Designing a minibinder for an Agromyces DUF4440 protein

How can a helical binder cover the greasy side chains of a β-sheet while satisfying the charged ones among them? This site on the DUF4440 domain-containing protein from Agromyces mixes leucine, valine and phenylalanine with arginine and glutamate, which are costly to take out of water without a polar partner.

Target sequence: MDAESIAVLVTGAERRLLEPEVRRDPSALEDLLHESFREIGRSGRMWTRDELIDVMTGPDAVDVQSAVVTGERVELVAPDLALLTYTLDADGMRSRRSSLWRIGDGRPRMLFHQGTPLGPHVG

Starting minibinder: SQIENVIAEINGYEALIAFVRRFLRELPDGRSPAEEAEAFERAVRLAQGHIRALRRELRRLEREAAQ

In silico complex, binder last:
């Protein structure tokens, strides 16, 4: 698989995780998140895959009505490992995102995710 | 601001490095073949390279803001 195809594959998988029907579906999330997946939250706390799935599909889940992805950059750091960075505007809340994807045999699974807020402009 | 954006990118790469180092240390099976460990170490080196370039850019932006 060439680099352009990997970039399309990884970016597509990332965008699926932003879709409401995927975010509400534990089975779909398990298909996209590696069993060793970790997310680093704002407080620096590290969340496991199962913890994140419970939050995303539970009563405290936050619905996102608008998600705009810009500035994507995909870098192959190894033949089966891709680093994706991008800017997310979710309902006016902007952040810079980093994701590490294991490509595998064409079924990418996310190993790591982190978002850094791009707060309102403070002069 | 441009400065805030650069800082956010640096923070992202630093978080990635921290994750990779912890991931390699805490893998339950203890079987990280040399090839897999090297792949993750390449990810760390790539992130470190980006951080160096971003810190140079940050210093440039800070000097311009001080002029």

The 67-residue binder lays two helices against the target's strands. Each design below is made from the current lead, meaning the best so far, and compared with it. The structures are models, so every effect on binding is a prediction rather than a measurement.

1. Problem: What does L16K do in the first helix? Solution: Predicted binding is far weaker. Binder L16 rests against target L83, L100 and F112, whereas the lysine variant cannot be placed reliably on the target. Burying a charge in this nonpolar patch probably costs too much.

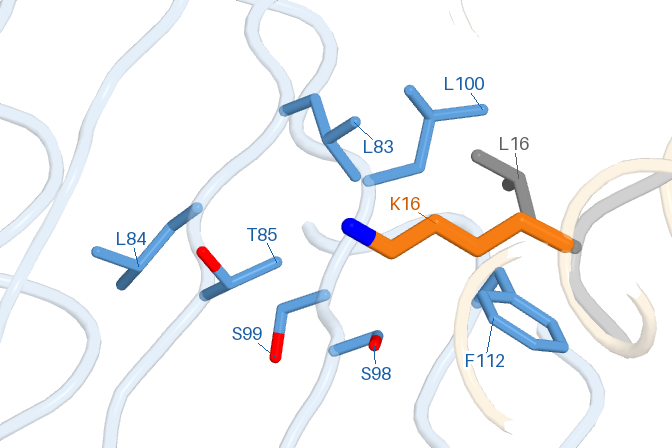
L16K, laid onto the earlier pose near target L83, L100 and F112, with the old side chain gray, the new one orange and target residues blue. These views use one predicted model apiece and draw its polar contacts as dashes; the description keeps to bonds found in a majority of the models.

2. Problem: How does E4Y/A8Y/E9Q fare, early in the same helix? Solution: It is computed to be unfavorable. Binder position 8 trades target T116 for P117 and L118, and position 4 loses its faint touch on the target's loop. Neutral Q9 cannot keep the binder's salt bridge to target R96, and binder Y13 loosens from target L83. The lost charge pair is a plausible cause, though it is not isolated.

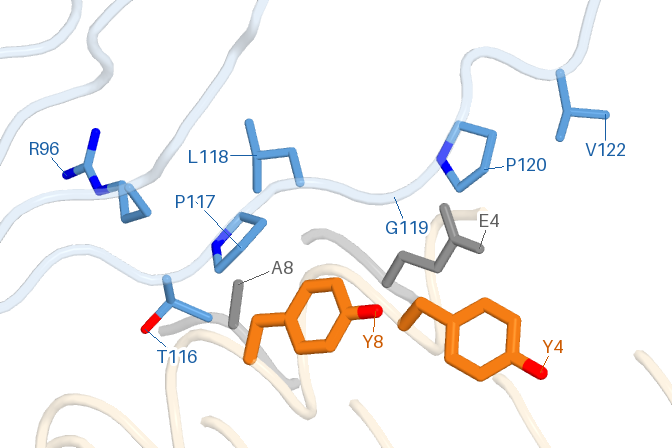
A8Y and E4Y with target R96, T116, P117, L118 and nearby loop residues.

3. Problem: What follows from A43L, in the second helix? Solution: Predicted binding is stronger, and this design becomes the current lead. Alanine reaches only target V77, while leucine also reaches L83 and L100, apparently filling spare hydrophobic space. Binder N5 gains contact with target L118, although binder Y13 eases off target L83, and binder L16 and F40 off target L100.

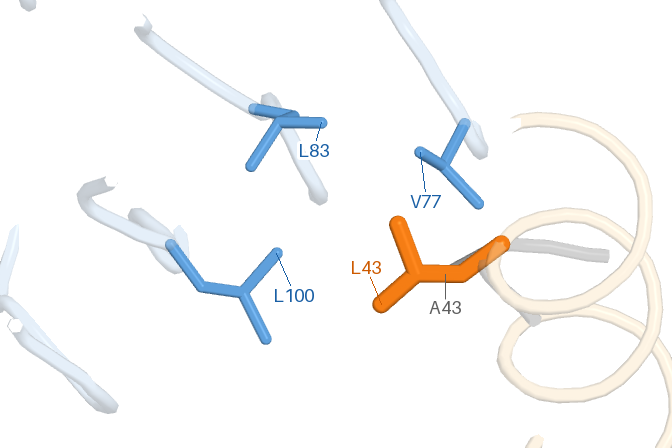
A43L with target V77, L83 and L100.

4. Problem: What about G12Y/F19Y/R22I, along the first helix? Solution: The combination is computed to be strongly unfavorable. Where glycine made little contact, binder Y12 meets target T85, R96 and S98 and adds hydrogen bonds. However, binder position 19 moves from target R38 and F112 to I40 and Q114, position 22 leaves target M46, and binder N5 and A15 lose their packing. The new contacts may come at the expense of the original fit.

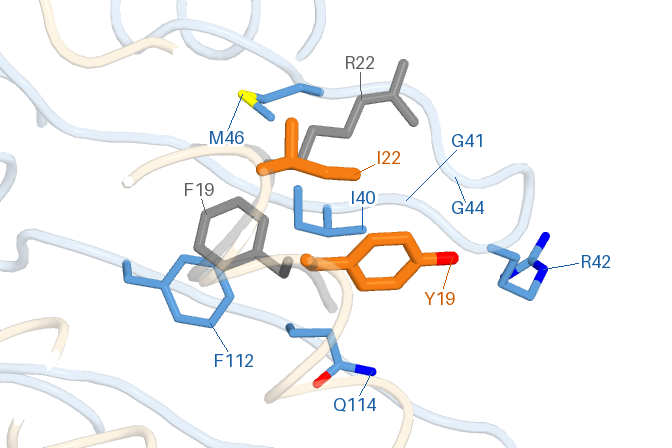
F19Y and R22I near target I40, M46, F112 and Q114, with the old binder laid onto the new pose.

5. Problem: Does moving a side-chain branch matter, as in L16I? Solution: Predicted binding is about the same, so leucine stays. Binder I16 keeps target L83 and F112 and also touches S98. Taken with the lysine result, this suggests that hydrophobic character matters more here than exact shape.

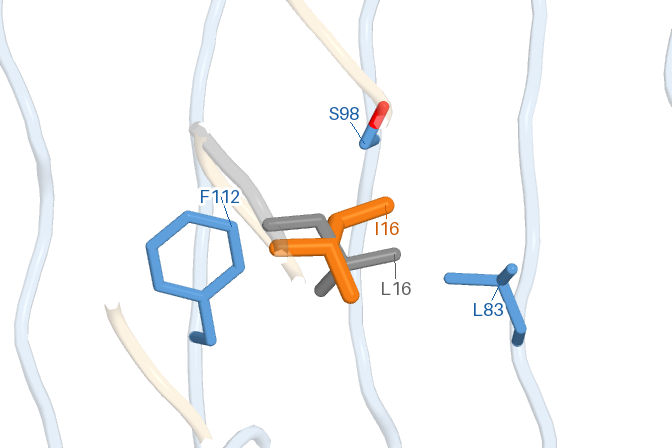
L16I with target L83, S98 and F112.

6. Problem: What does R22W do, late in the first helix? Solution: It is computed to be roughly neutral and is not kept. The binder's arginine lies against target M46, while tryptophan lies against target R38. One contact seems to replace another of similar worth.

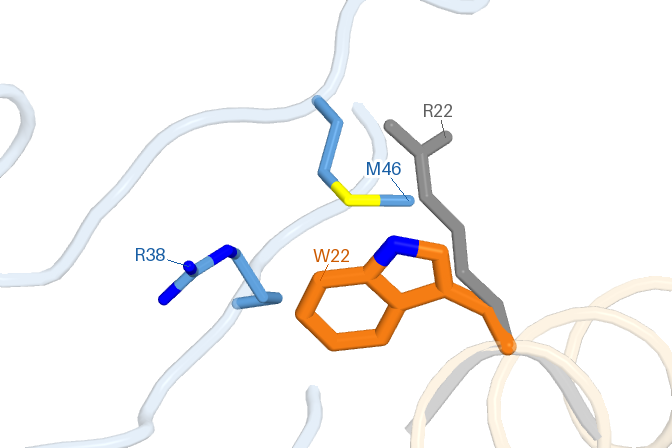
R22W with target R38 and M46.

7. Problem: How does E4L/G12T/R42F, spanning both helices, compare? Solution: Predicted binding is much weaker. Binder L4 finds no lasting partner, and T12 presses against target R96 and S98. Binder F42 touches target V77 but cannot make arginine's hydrogen bond to that residue's backbone. Crowding at position 12 or the missing bond could be responsible.

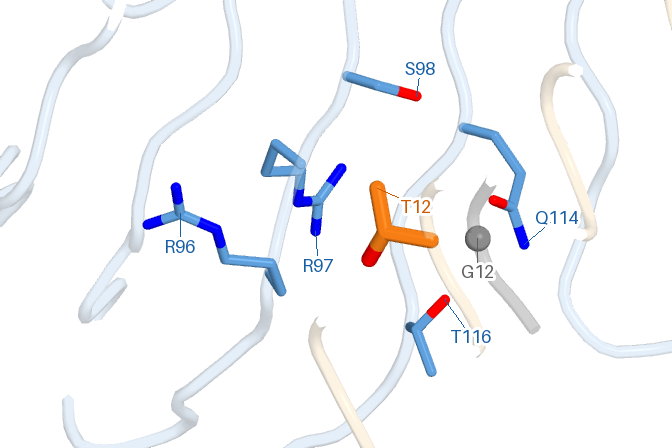
G12T with target R96, S98, Q114 and T116.

8. Problem: What happens with F40I, in the second helix? Solution: Predicted binding hardly changes, and phenylalanine stays. Binder F40 leans on target L81, while the smaller isoleucine has no persistent contact. That packing appears to contribute little in the current lead.

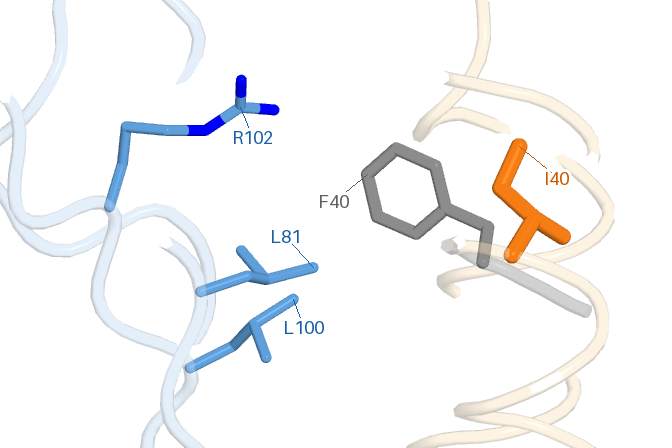
F40I with target L81, L100 and R102.

9. Problem: What does the aromatic ring of L43F bring? Solution: The edit is computed to be highly unfavorable. Binder F43 touches the same target residues as leucine, V77, L83 and L100, but binder A15 parts from target Q114. The likely reading is a space that alanine underfills and a rigid ring overfills, disturbing the other helix.

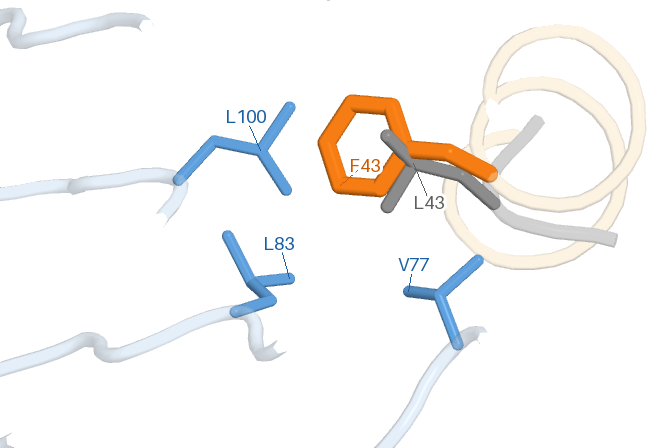
L43F with target V77, L83 and L100.

10. Problem: How does the first helix respond to A8H? Solution: Predicted binding is weaker. Binder A8 sits against target T116, but histidine meets target R42 in a shifted pose. Binder F19 gains target L111, while binder N5 and A15 lose target L118 and Q114. A small side chain probably lets this helix seat closely.

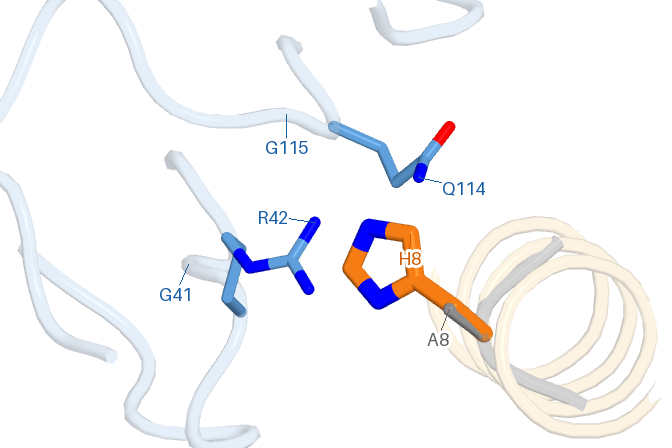
A8H near target G41, R42, Q114 and G115, with the old binder laid onto the new pose.

11. Problem: What comes of A8V/F19Y/L46G? Solution: Far weaker binding is predicted, and no dependable bound arrangement emerges. In the current lead, binder A8 contacts target T116, F19 contacts target R38 and F112, and L46 contacts target E75. Added bulk, a buried hydroxyl or a helix-loosening glycine could each contribute.

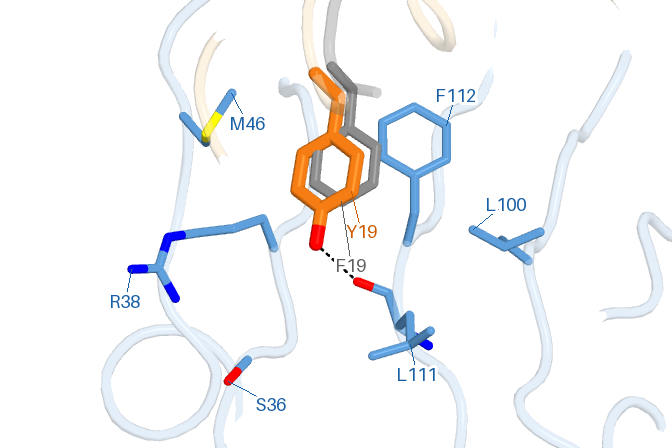
F19Y with target R38, L111, F112 and their neighbors.

12. Problem: And A8E/R21E/H50Y? Solution: This design is computed to be unfavorable. Binder E8 still touches target T116, and position 21 has no regular partner before or after. In the second helix, binder H50 hydrogen-bonds to target R73 and E75, whereas tyrosine keeps only the bond to E75. That loss, along with binder A15 leaving target Q114, may outweigh new packing by binder Y13 and R42.

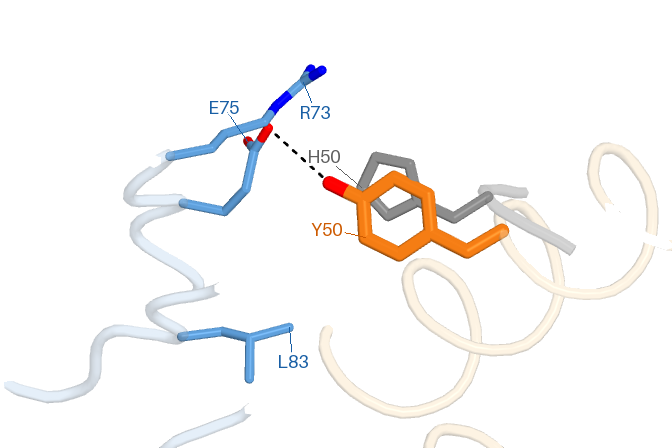
H50Y with target R73, E75 and L83.

13. Problem: Where does S1V/G12Q/Y13L take the design? Solution: Predicted binding becomes much weaker. Binder V1 gains target P120, and Q12 meets target S98 and Q114, hydrogen-bonding to the latter's backbone. Meanwhile binder A15 loses target Q114, and position 13 loses its light contact with the sheet. Glutamine may wedge the helix away, but the edits cannot be judged separately here.

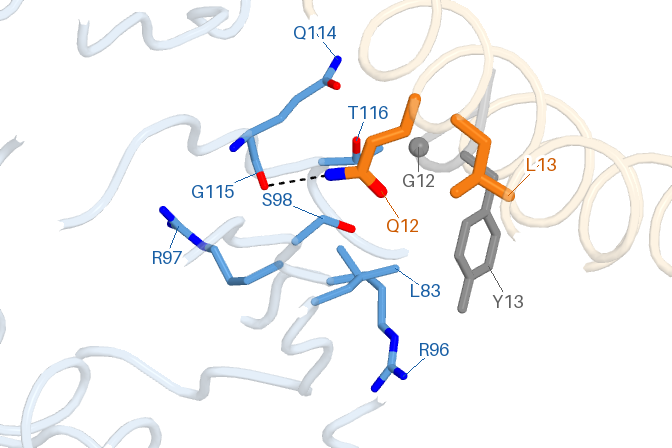
G12Q and Y13L with target L83, R96, S98, Q114 and T116.

14. Problem: What does Y13S do alone? Solution: It is computed to be strongly unfavorable. Binder Y13 only grazes target L83 and T85, so losing those contacts hardly explains the size of the effect. With serine, however, the salt bridge from binder E9 to target R96 also disappears. The ring may help position the first helix.

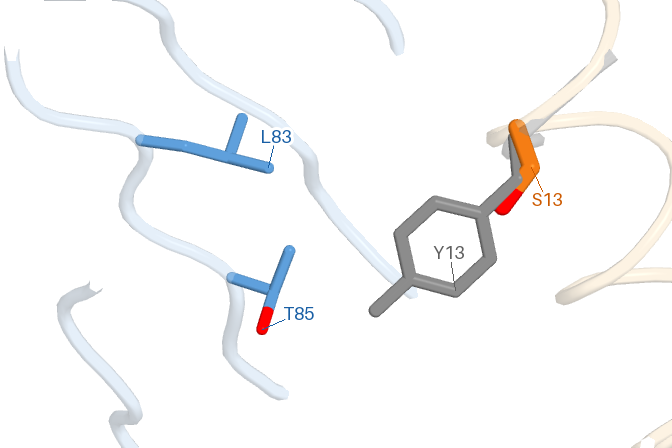
Y13S with target L83 and T85.

15. Problem: What does reversing a charge with R31E do, early in the second helix? Solution: Predicted binding is essentially unchanged, and arginine stays. Binder R31 forms a salt bridge with target D80 but also lies against the like-charged target R102. Glutamate holds on to neither, so the lost attraction and relieved repulsion may cancel.

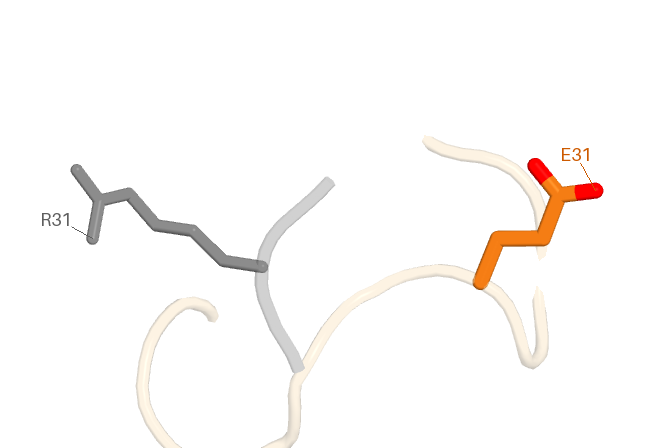
R31E, with the old binder laid onto the new pose and no target residue near enough to draw.

16. Problem: How does S1Y fare, at the binder's N-terminus? Solution: Weaker binding is predicted. Serine brushes target P120 and V122, and tyrosine brushes only V122. Such faint contacts do not explain the result.

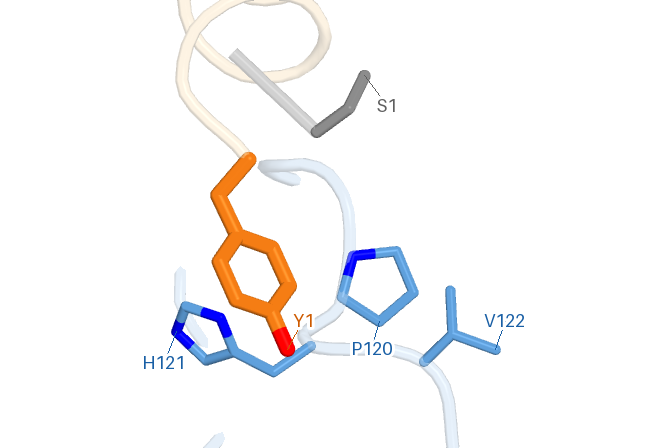
S1Y with target P120, H121 and V122.

17. Problem: What about E4H, near the start of the first helix? Solution: It is computed to be favorable and joins A43L in the current lead. Glutamate only skims target G119 and P120, while histidine settles against G119. A flat, polar ring may suit the exposed backbone there. Tyrosine and leucine made no such contact, although both came with other edits.

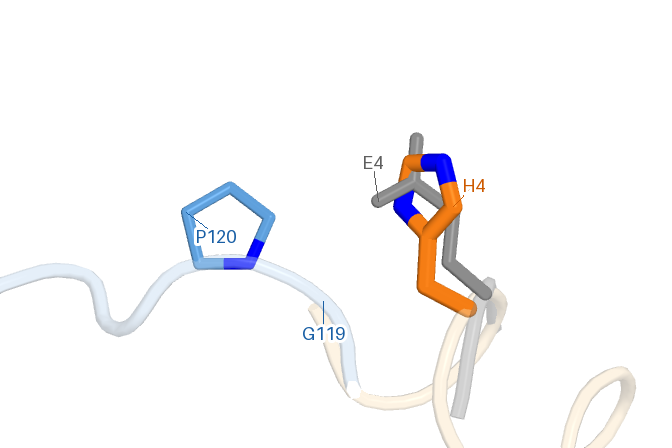
E4H with target G119 and P120.

18. Problem: What is the effect of R22E/F23Y/P33E, on either side of the turn between the helices? Solution: Predicted binding is stronger, and all three edits enter the current lead. Binder position 22 gives up target M46, position 23 swaps a glancing contact with target S36 for one with R102, and position 33 remains without a partner. These contacts do not account for the gain. Added negative charge might suit the arginine-rich site, but no single edit can take the credit.

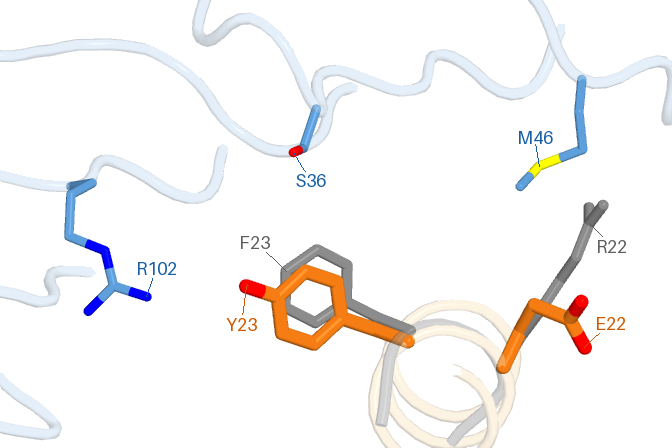
F23Y and R22E with target S36, M46 and R102.

19. Problem: What does E36R do in the second helix? Solution: Predicted binding is weaker, so glutamate stays. Binder E36 forms a salt bridge with target R102, which a like-charged arginine cannot make. Binder F40 also loses target L100, and new contacts from binder D29, R31 and R42 apparently fail to compensate.

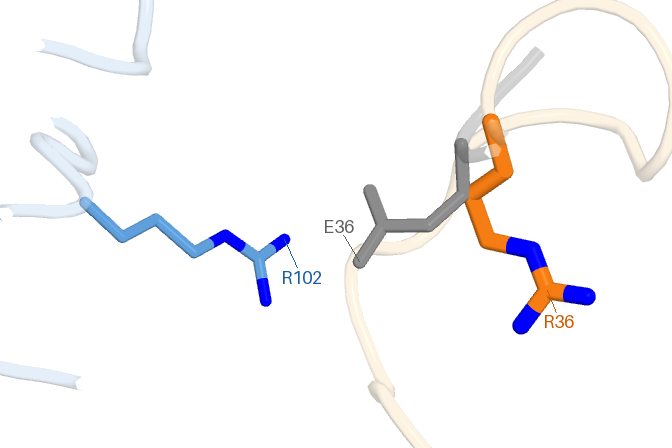
E36R with target R102.

The best design overall is design 18, which carries E4H/R22E/F23Y/P33E/A43L. Its predicted binding is far stronger than that of the start, and its interface is modeled with confidence.

Final sequence: SQIHNVIAEINGYEALIAFVREYLRELPDGRSEAEEAEAFERLVRLAQGHIRALRRELRRLEREAAQ

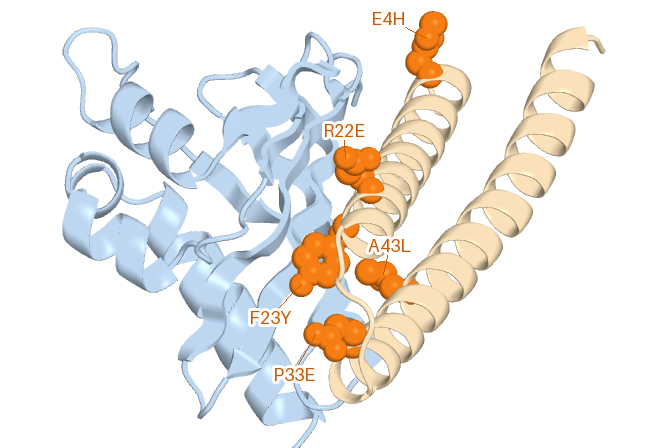
The final complex, with the target pale blue, the binder pale orange and side chains that differ from the start as orange spheres.

What, then, does this target want? The predictions favor a closely fitted hydrophobic center: leucine at binder position 43 against target V77, L83 and L100, and leucine or isoleucine at 16 against target L83 and F112. Binder F19 extends this packing to target R38 and F112, though it is never edited alone. Along the first helix, the predictions also favor histidine at 4, a small alanine at 8 and tyrosine at 13.

Around that center, the favored design supplies polar partners. Binder E36 pairs with target R102, E9 with target R96, H50 with target R73 and E75, and binder R42 with the backbone of target V77. Only the first pairing is tested by a single edit.

The predictions argue against lysine at binder position 16, phenylalanine at 43, positive charge at 36, serine at 13 and bulky rings at 1 or 8. Glycine is the cautious choice at 12, since every design replacing it has far weaker predicted binding despite new contacts there, although each also carries other edits.